Engineer: This site mixes exposed hydrophobic side chains with charges of both signs, spread over helices and a strand. How does a nanobody cover the greasy parts while satisfying the polar ones? The target is a bacterial plasmid stabilization system protein.

Target sequence: MWQVEYTKRFLKELAALPAEIKSRIEPIVFQFLESDNPFALGYLEKMKGYADKYKIRVGDYRIGLTVDAPTKTLICQRVAHRRDIYRIFP

Starting nanobody: DVQLQESGGGLVQAGGSLRLSCAASGSISSFFVVGWWRQAPGKEREFVARIFLGDDAALADSVKGRFTISIDSAENTLALQMNRLKPEDTAVYYCFAARSRGYWGQGTQVTVSS

Predicted structure:
């Protein structure tokens, strides 16, 4: 079972998102990612050039995650509009 | 390290009311989001209601106008007031809270009979 962690920054950014996008992201990060194999769910895309950085696309928004494989932990680091996310994540 | 305990479930006739409570071992106000999900037999767990930091509350369409979510900081509890209950509200209700991690309670059974 993989665990999911959230940075304070991520949760503040999530809370400030438009309601429609927020309602689509919440099930993913609070419920679905906590699974036996979150990589099989189809949400996670590996970021080129990084061993441990992934993203999730939801509409025009992106969630940036770090994977800690030894502890089976996904860390939700940031969430922002696609035009802004790559300036702040990794 | 965080423990969530639900209470207030039970058997109630259709049209009746129940109030669920969730006690946290730490301060409920330390979480960025708190809420309720439910799971009916043979179905996936589904969203019912949540409060984000402050008063940014949302409820599922199926419960709007009937359920109210609230935080009692003095009692350190999250509450779900459920009115005009229907048989389709029958489910196990789970408390959820998140800060650095997400935490789930063990669930409390709500059964609505006609």
């Amino acid at each position: 079972m993989w665990q999911v962690e959230y940075t304070k920054r991520f949760l503040k950014e999530l809370a400030a998102l438009p309601a429609e996008i927020k309602s689509r992201i919440e099930p993913i990060v609070f419920q679905f990612l906590e699974s036996d194999n979150p990589f099989a769910l189809g949400y996670l895309e590996k970021m080129k050039g990084y061993a441990d950085k992934y993203k999730i696309r939801v509409g025009d928004y992106r969630i940036g995650l770090t994977v800690d494989a030894p502890t089976k932990t996904l860390i939700c680091q940031r969430v922002a509009h696609r035009r802004d996310i790559y300036r702040i994540f990794p | 390290d965080v423990q969530l305990q639900e209470s207030g479930g039970g058997l109630v006739q259709a049209g009746g009311s129940l109030r669920l409570s969730c006690a946290a071992s730490g301060s409920i106000s330390s979480f960025f989001v708190v809420g309720w999900w439910r799971q009916a037999p043979g179905k996936e767990r589904e969203f019912v209601a949540r409060i984000f930091l402050g008063d940014d509350a949302a409820l599922a369409d199926s419960v709007k106008g009937r359920f109210t979510i609230s935080i009692d900081s003095a009692e350190n509890t999250l509450a779900l007031q459920m009115n005009r209950l229907k048989p389709e509200d029958t489910a196990v209700y789970y408390c959820f809270a998140a800060r650095s991690r997400g935490y789930w309670g063990q669930g409390t059974q709500v059964t609505v009979s006609s």

Analyst: Every structure and every effect on binding here comes from computation, not experiment. Numbering runs sequentially along each chain, without an antibody scheme. Each design is made from and compared with the best so far, the template.

Engineer: What does A98P do? The binder's Ala98, in CDR3, only grazes target Tyr6 and Phe30.

Analyst: It is predicted to be strongly deleterious, and no reliable binding geometry emerges. Proline may distort the loop's backbone.

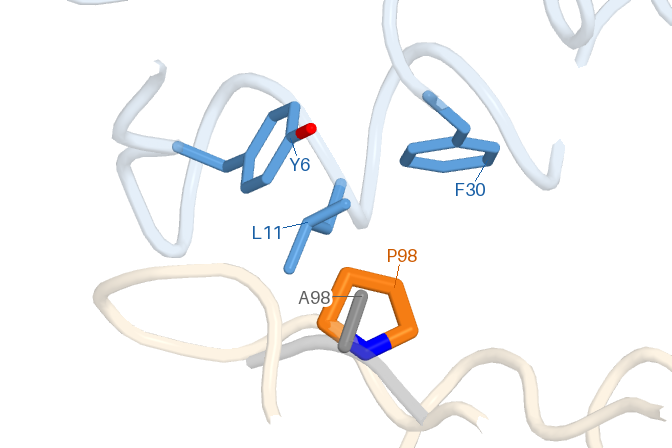
A98P is shown near target Tyr6, Leu11 and Phe30, with the old side chain gray, the new one orange and target residues blue. Dashes in these pictures mark polar contacts in a single prediction; a bond that most other predictions lack is treated as absent in the text.

Engineer: And R101Y? Arg101 in CDR3 hydrogen-bonds to target Gln3 and forms a salt bridge with Glu5.

Analyst: The prediction is strongly deleterious, with the complex left uncertain. Tyrosine cannot supply the positive charge that probably suits Glu5.

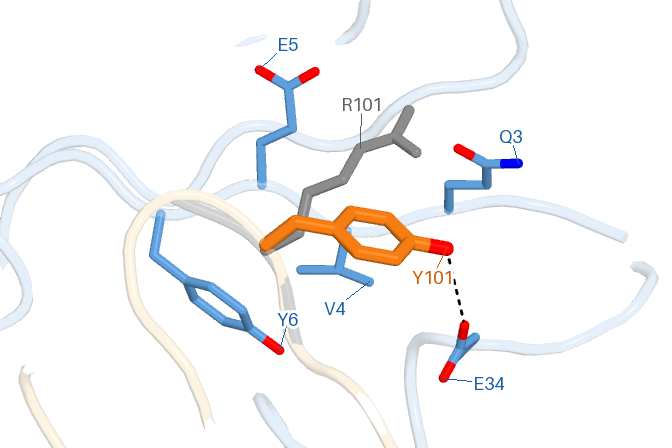
R101Y is shown with target Gln3, Glu5 and Tyr6.

Engineer: What about D56W+G102N? Asp56 in CDR2 pairs with target Lys22, while Gly102 in CDR3 brushes target Val4 and Tyr6.

Analyst: Together they are predicted to be strongly deleterious, and the binder cannot be placed reliably. Lost charge or added bulk could be responsible.

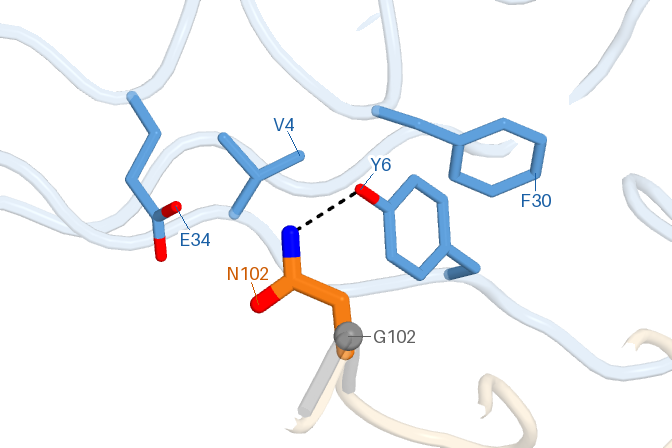
G102N appears beside target Val4, Tyr6 and Phe30.

Engineer: Phe52 in CDR2 rests against target Leu14, Ala15, Lys22 and Glu26. How does F52I fare?

Analyst: It is predicted to be strongly deleterious, without a dependable model of the complex. A branched side chain may fill this space less well than a flat ring.

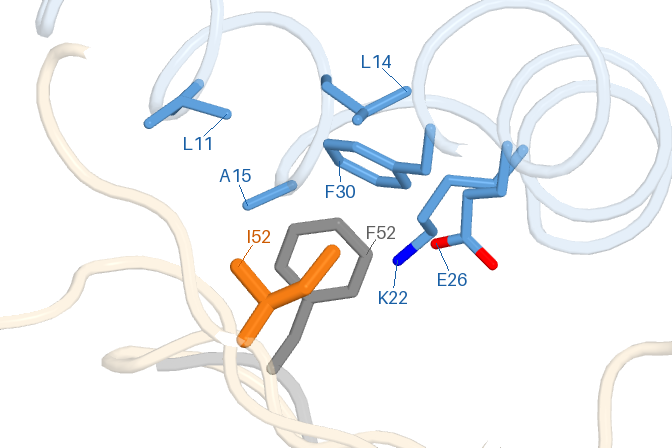
F52I is shown among target Leu14, Ala15, Lys22 and Glu26.

Engineer: And F32I+A98G? Phe32 in CDR1 covers target Lys8, Leu11 and Lys12, while Ala98 lies lightly against target Tyr6 and Phe30.

Analyst: This pair is predicted to be strongly deleterious. No trustworthy arrangement emerges, and the lost ring cannot be separated from a possibly looser CDR3.

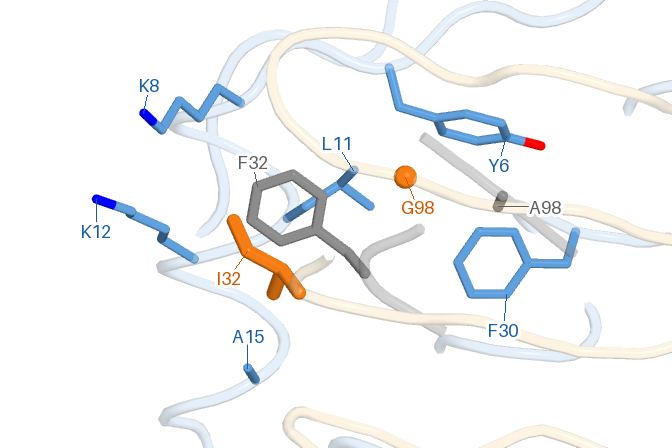
F32I+A98G is shown with target Tyr6, Lys8, Leu11, Lys12 and Phe30.

Engineer: F52Y+R99A changes the ring facing target Leu14, Ala15, Lys22 and Glu26, plus a CDR3 arginine that skims target Tyr6 and Leu11. What happens?

Analyst: It is predicted to be strongly beneficial and becomes the template. Tyr52 packs against Ala15, Lys22 and Glu26 and hydrogen-bonds to Glu26, against which binder Arg50 now also packs. Ala99 remains marginal. The hydroxyl plausibly helps by satisfying the carboxylate, though removing the arginine may contribute.

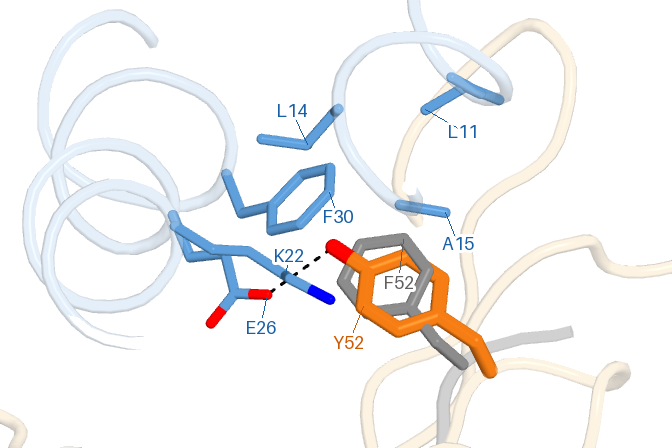
F52Y appears among target Leu14, Ala15, Lys22 and Glu26.

Engineer: What of D56E+S100T? Asp56 pairs with target Lys22, and Ser100 in CDR3 shares a backbone hydrogen bond with target Tyr6.

Analyst: The design is predicted to be neutral, so the template stays. Glu56 has no stable partner, Thr100 keeps the backbone bond and touches target Glu5, and framework Trp37 meets target Pro27. Gains and losses may cancel, or each may matter little.

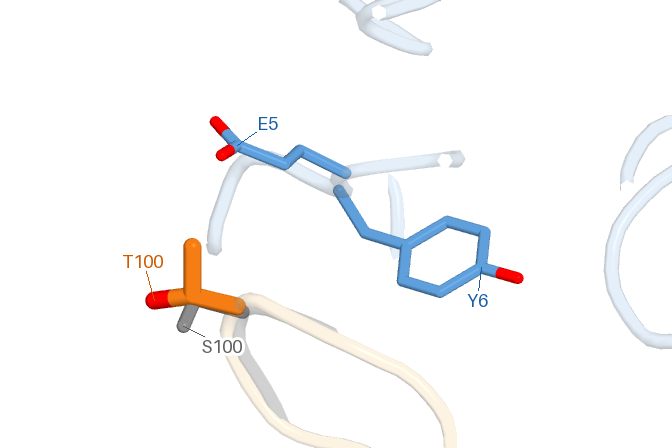
S100T is shown beside target Glu5 and Tyr6.

Engineer: And G102A, at the glycine that brushes target Val4 and Tyr6?

Analyst: This substitution is predicted to be beneficial and is carried forward. Ala102 packs against Tyr6. Binder Trp37, Arg50 and Ala98 gain packing with target Pro27, Lys22 and Phe30 respectively, while binder Val33 leaves Phe30. The methyl probably fills a small gap or steadies the loop.

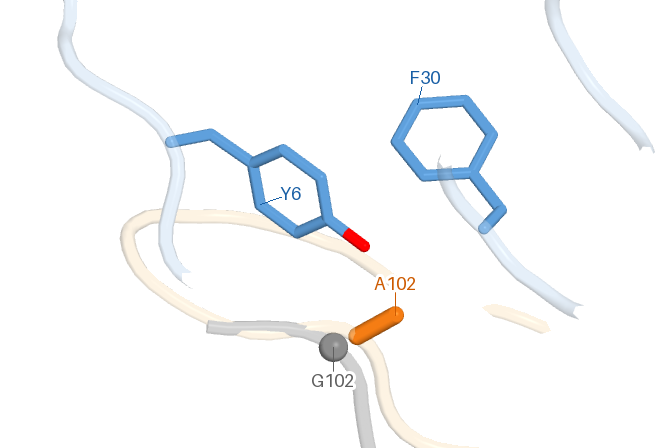
G102A is shown near target Tyr6 and Phe30.

Engineer: How about F32I+D55N? Phe32 now covers target Leu11 and Lys12, and Asp55 in CDR2 hardly reaches target Ala15.

Analyst: It is predicted to be neutral and is not kept. Ile32 contacts target Lys8 and Leu11, Asn55 stays peripheral, and binder Ala98 loses its packing with target Phe30. This tolerance of isoleucine casts suspicion on A98G earlier, although the template differed.

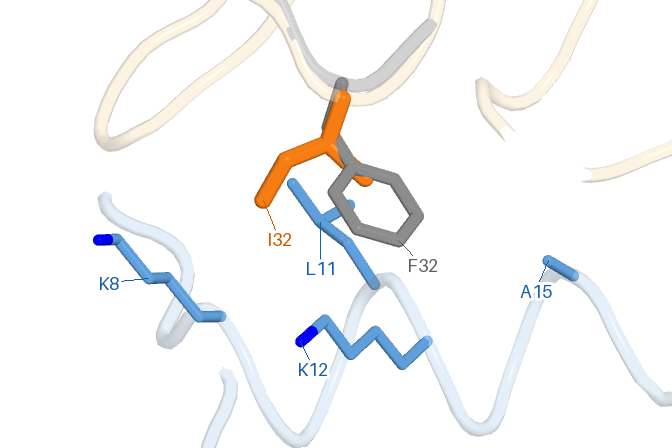
F32I appears with target Lys8, Leu11 and Lys12.

Engineer: In CDR3, Phe96 lies against target Phe30, and Arg101 engages target Gln3 and Glu5. What does F96W+R101H do?

Analyst: The predicted effect is strongly deleterious. Trp96 still meets Phe30, but His101 loses Gln3 and trades the Glu5 salt bridge for a hydrogen bond and packing. Binder Arg50 and Tyr52 lose some packing, although Asp56 pairs with target Lys22 again. Either the missing charge or the larger ring could be responsible.

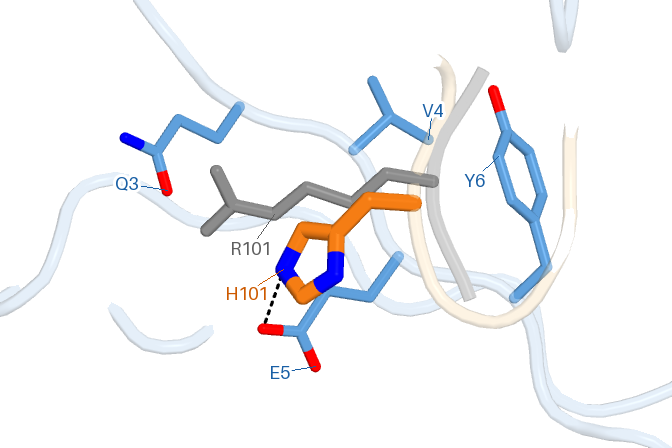
R101H is shown along target Gln3, Val4, Glu5 and Tyr6.

Engineer: Tyr52 packs against target Leu14, Ala15 and Lys22 and hydrogen-bonds to Glu26. What about Y52T?

Analyst: It is predicted to be strongly deleterious. Thr52 only grazes Ala15, and binder Arg50 stops packing against Glu26. Threonine's hydroxyl apparently sits on too short a side chain.

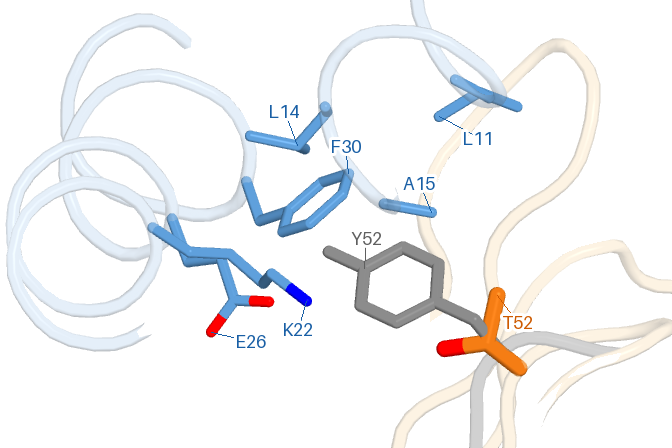
Y52T is shown with target Leu14, Ala15, Lys22 and Glu26.

Engineer: And Y52L, replacing the same tyrosine and its contacts?

Analyst: Leucine is also predicted to be strongly deleterious. It retains only target Ala15, and binder Arg50 and Ala98 lose packing. Hydrophobicity alone seems insufficient.

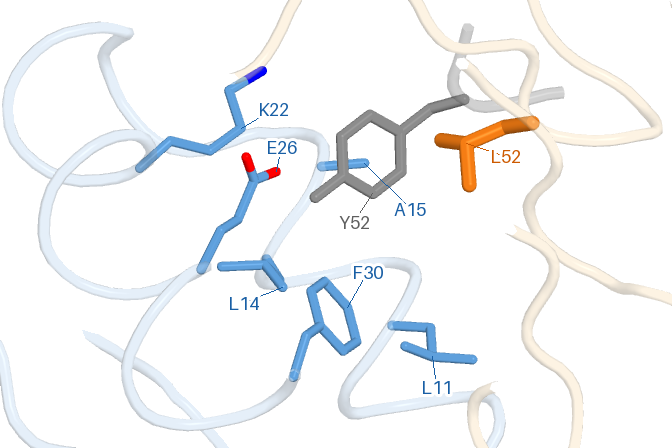
Y52L appears with target Leu14, Ala15, Lys22 and Glu26.

Engineer: Y52M+F96L alters that tyrosine and the ring against target Phe30. How does it fare?

Analyst: The pair is predicted to be strongly deleterious. Leu96 keeps Phe30, but Met52 touches only target Ala15, and binder Arg50 stops packing against target Lys22. The resemblance to Y52L suggests trouble at position 52, without clearing Leu96.

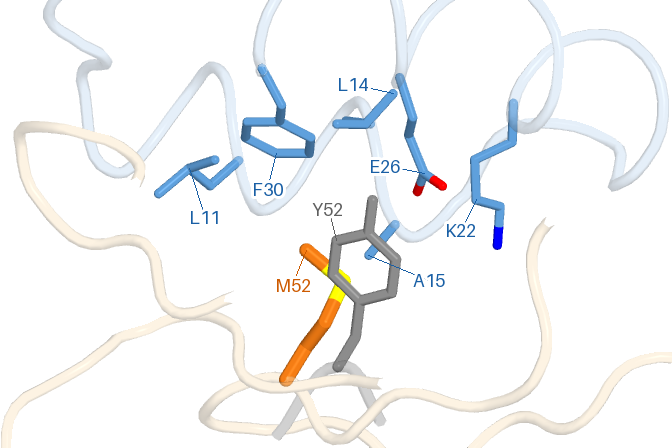
Y52M is shown among target Leu14, Ala15, Lys22 and Glu26.

Engineer: What about R50Y+F96G? Arg50 in CDR2 forms a salt bridge with target Glu26 while lying against the like-charged Lys22, and Phe96 covers target Phe30.

Analyst: It is predicted to be strongly deleterious, with no credible placement of the binder. Losing the salt bridge, the ring or both could explain that.

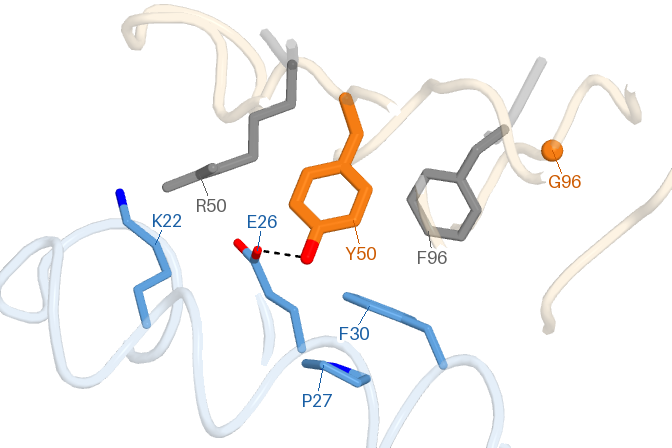
R50Y+F96G is shown with target Lys22, Glu26, Pro27 and Phe30.

Engineer: Y52F+F96Y takes the hydroxyl from the ring bonded to target Glu26 and adds one to the ring on target Phe30. What follows?

Analyst: The prediction is strongly deleterious. Both rings keep their packing partners, but the Glu26 hydrogen bond disappears, as does binder Arg50's packing with target Lys22. That fits an important Tyr52 hydroxyl, though Tyr96 may carry its own cost.

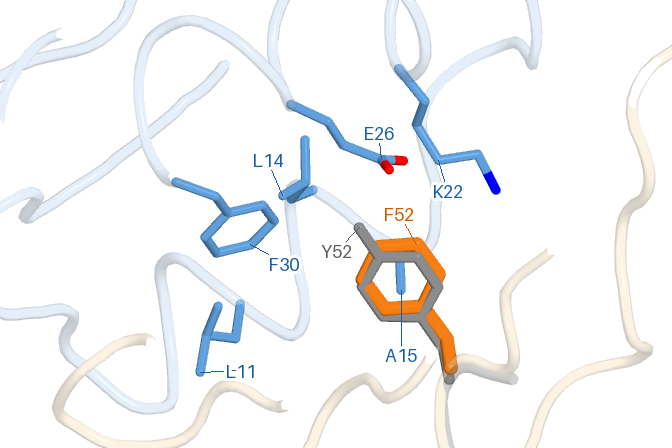
Y52F appears among target Leu14, Ala15, Lys22 and Glu26.

Engineer: And Y52E+R101S, changing the partners of target Glu26 and of target Gln3 and Glu5?

Analyst: It is predicted to be strongly deleterious, leaving the complex unresolved. Glu52 would probably repel Glu26, and serine cannot form a salt bridge with Glu5.

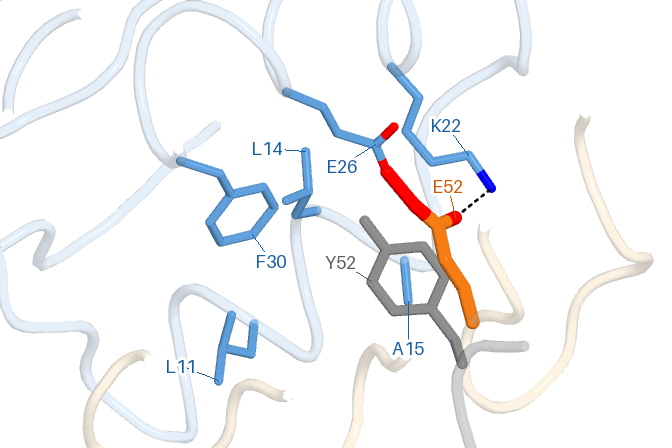
Y52E is shown near target Ala15, Lys22 and Glu26.

Engineer: What does F32Y+Y52R do? Phe32 sits on target Leu11 and Lys12, and Tyr52 spans target Leu14, Ala15, Lys22 and Glu26.

Analyst: This design is predicted to be strongly deleterious. Yet Tyr32 packs broadly and hydrogen-bonds to Glu26, Arg52 forms a salt bridge with Glu26, and the framework gains hydrogen bonds to target Gln31. Arg52's charge near Lys22 may hurt, but the contacts do not readily explain so large a loss.

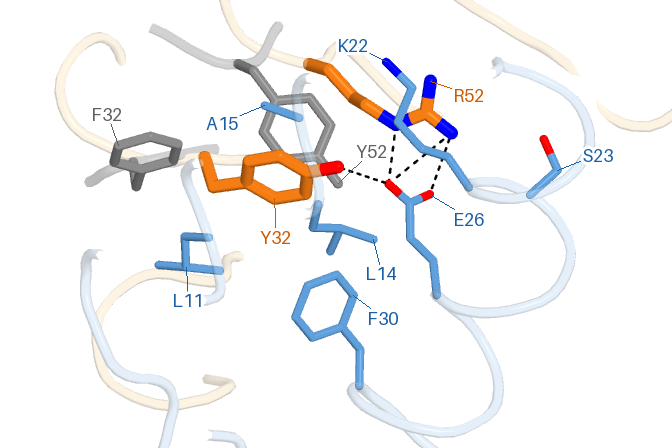
F32Y+Y52R is shown with target Leu11, Leu14, Lys22, Glu26 and Phe30.

Engineer: How about D55Y+A58E in CDR2? Asp55 grazes target Ala15, and Ala58 has no lasting contact.

Analyst: It is predicted to be beneficial, and both substitutions enter the template. Tyr55 covers target Ala15 and Ala16, and Glu58 forms a salt bridge with target Lys22. Binder Arg50 gains hydrogen bonds to target Ser23 and the Ala19 backbone, and binder Val33 returns to target Phe30. Glu58 may ease the crowding of positive charges, though its effect is not isolated.

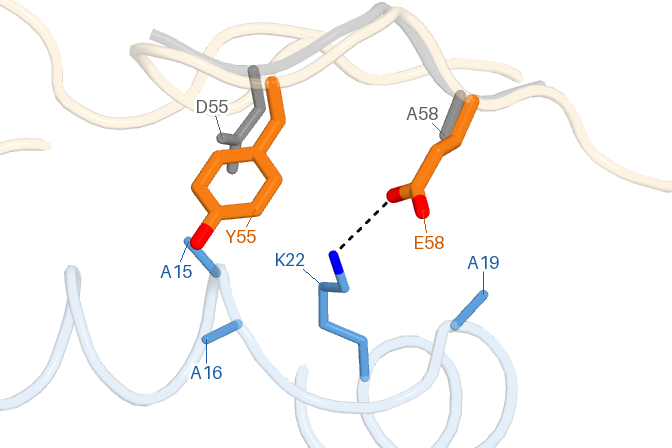
D55Y+A58E appears with target Ala15, Ala16, Ala19 and Lys22.

Engineer: And F32S+Y55G? Phe32 now covers target Lys8, Leu11 and Lys12, and Tyr55 lies over target Ala15 and Ala16.

Analyst: The pair is predicted to be neutral, so the template stands. Ser32 touches only Leu11, and Gly55 makes no persistent contact. Both rings seem dispensable here, which hints that Glu58 drives the preceding gain.

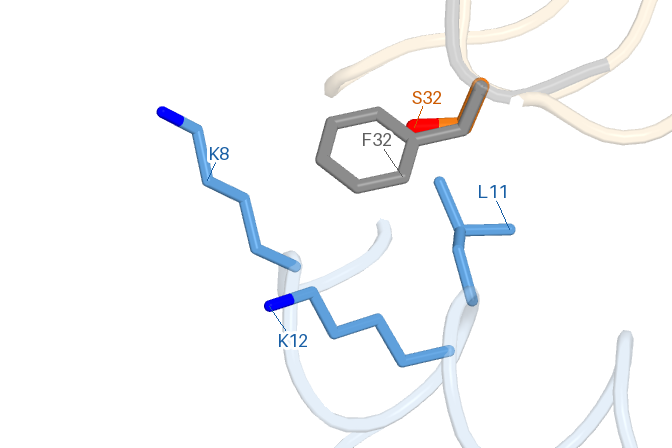
F32S is shown beside target Lys8, Leu11 and Lys12.

Engineer: Which design is best overall?

Analyst: The one carrying F52Y+D55Y+A58E+R99A+G102A. It is predicted to bind far better than the starting nanobody, and its interface is modelled with confidence.

Its sequence: DVQLQESGGGLVQAGGSLRLSCAASGSISSFFVVGWWRQAPGKEREFVARIYLGYDAELADSVKGRFTISIDSAENTLALQMNRLKPEDTAVYYCFAAASRAYWGQGTQVTVSS

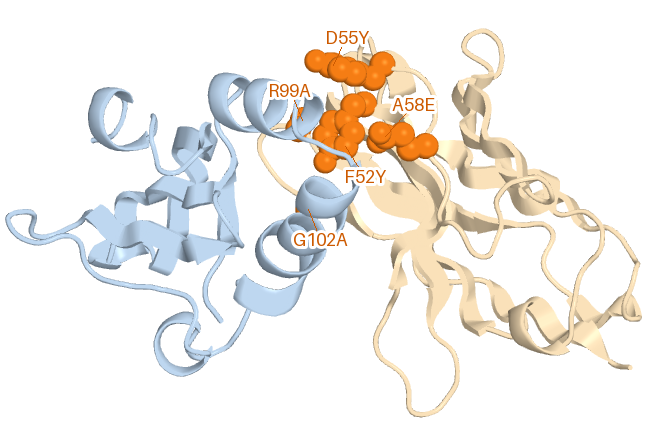
The whole final complex shows the target in pale blue and the binder in pale orange, with side chains that differ from the start as orange spheres.

Engineer: So what does this target want from a binder?

Analyst: At the helices, the predictions favor tyrosine at binder position 52, its ring against target Leu14, Ala15 and Lys22 and its hydroxyl on Glu26. Beside it they favor complementary charges, with binder Arg50 facing target Glu26 and binder Glu58 facing target Lys22.

Along the target's strand, they favor binder Arg101 for Gln3 and Glu5, a backbone hydrogen bond from position 100 to Tyr6, and a small Ala102 against that same tyrosine. Binder Phe96 is worth keeping against target Phe30, although it is only ever changed alongside another residue. Binder positions 32 and 55 look more forgiving.

The predictions disfavor proline at 98, and possibly glycine there, along with giving up Arg101 or replacing Tyr52 with anything that cannot both pack as a ring and donate a hydrogen bond.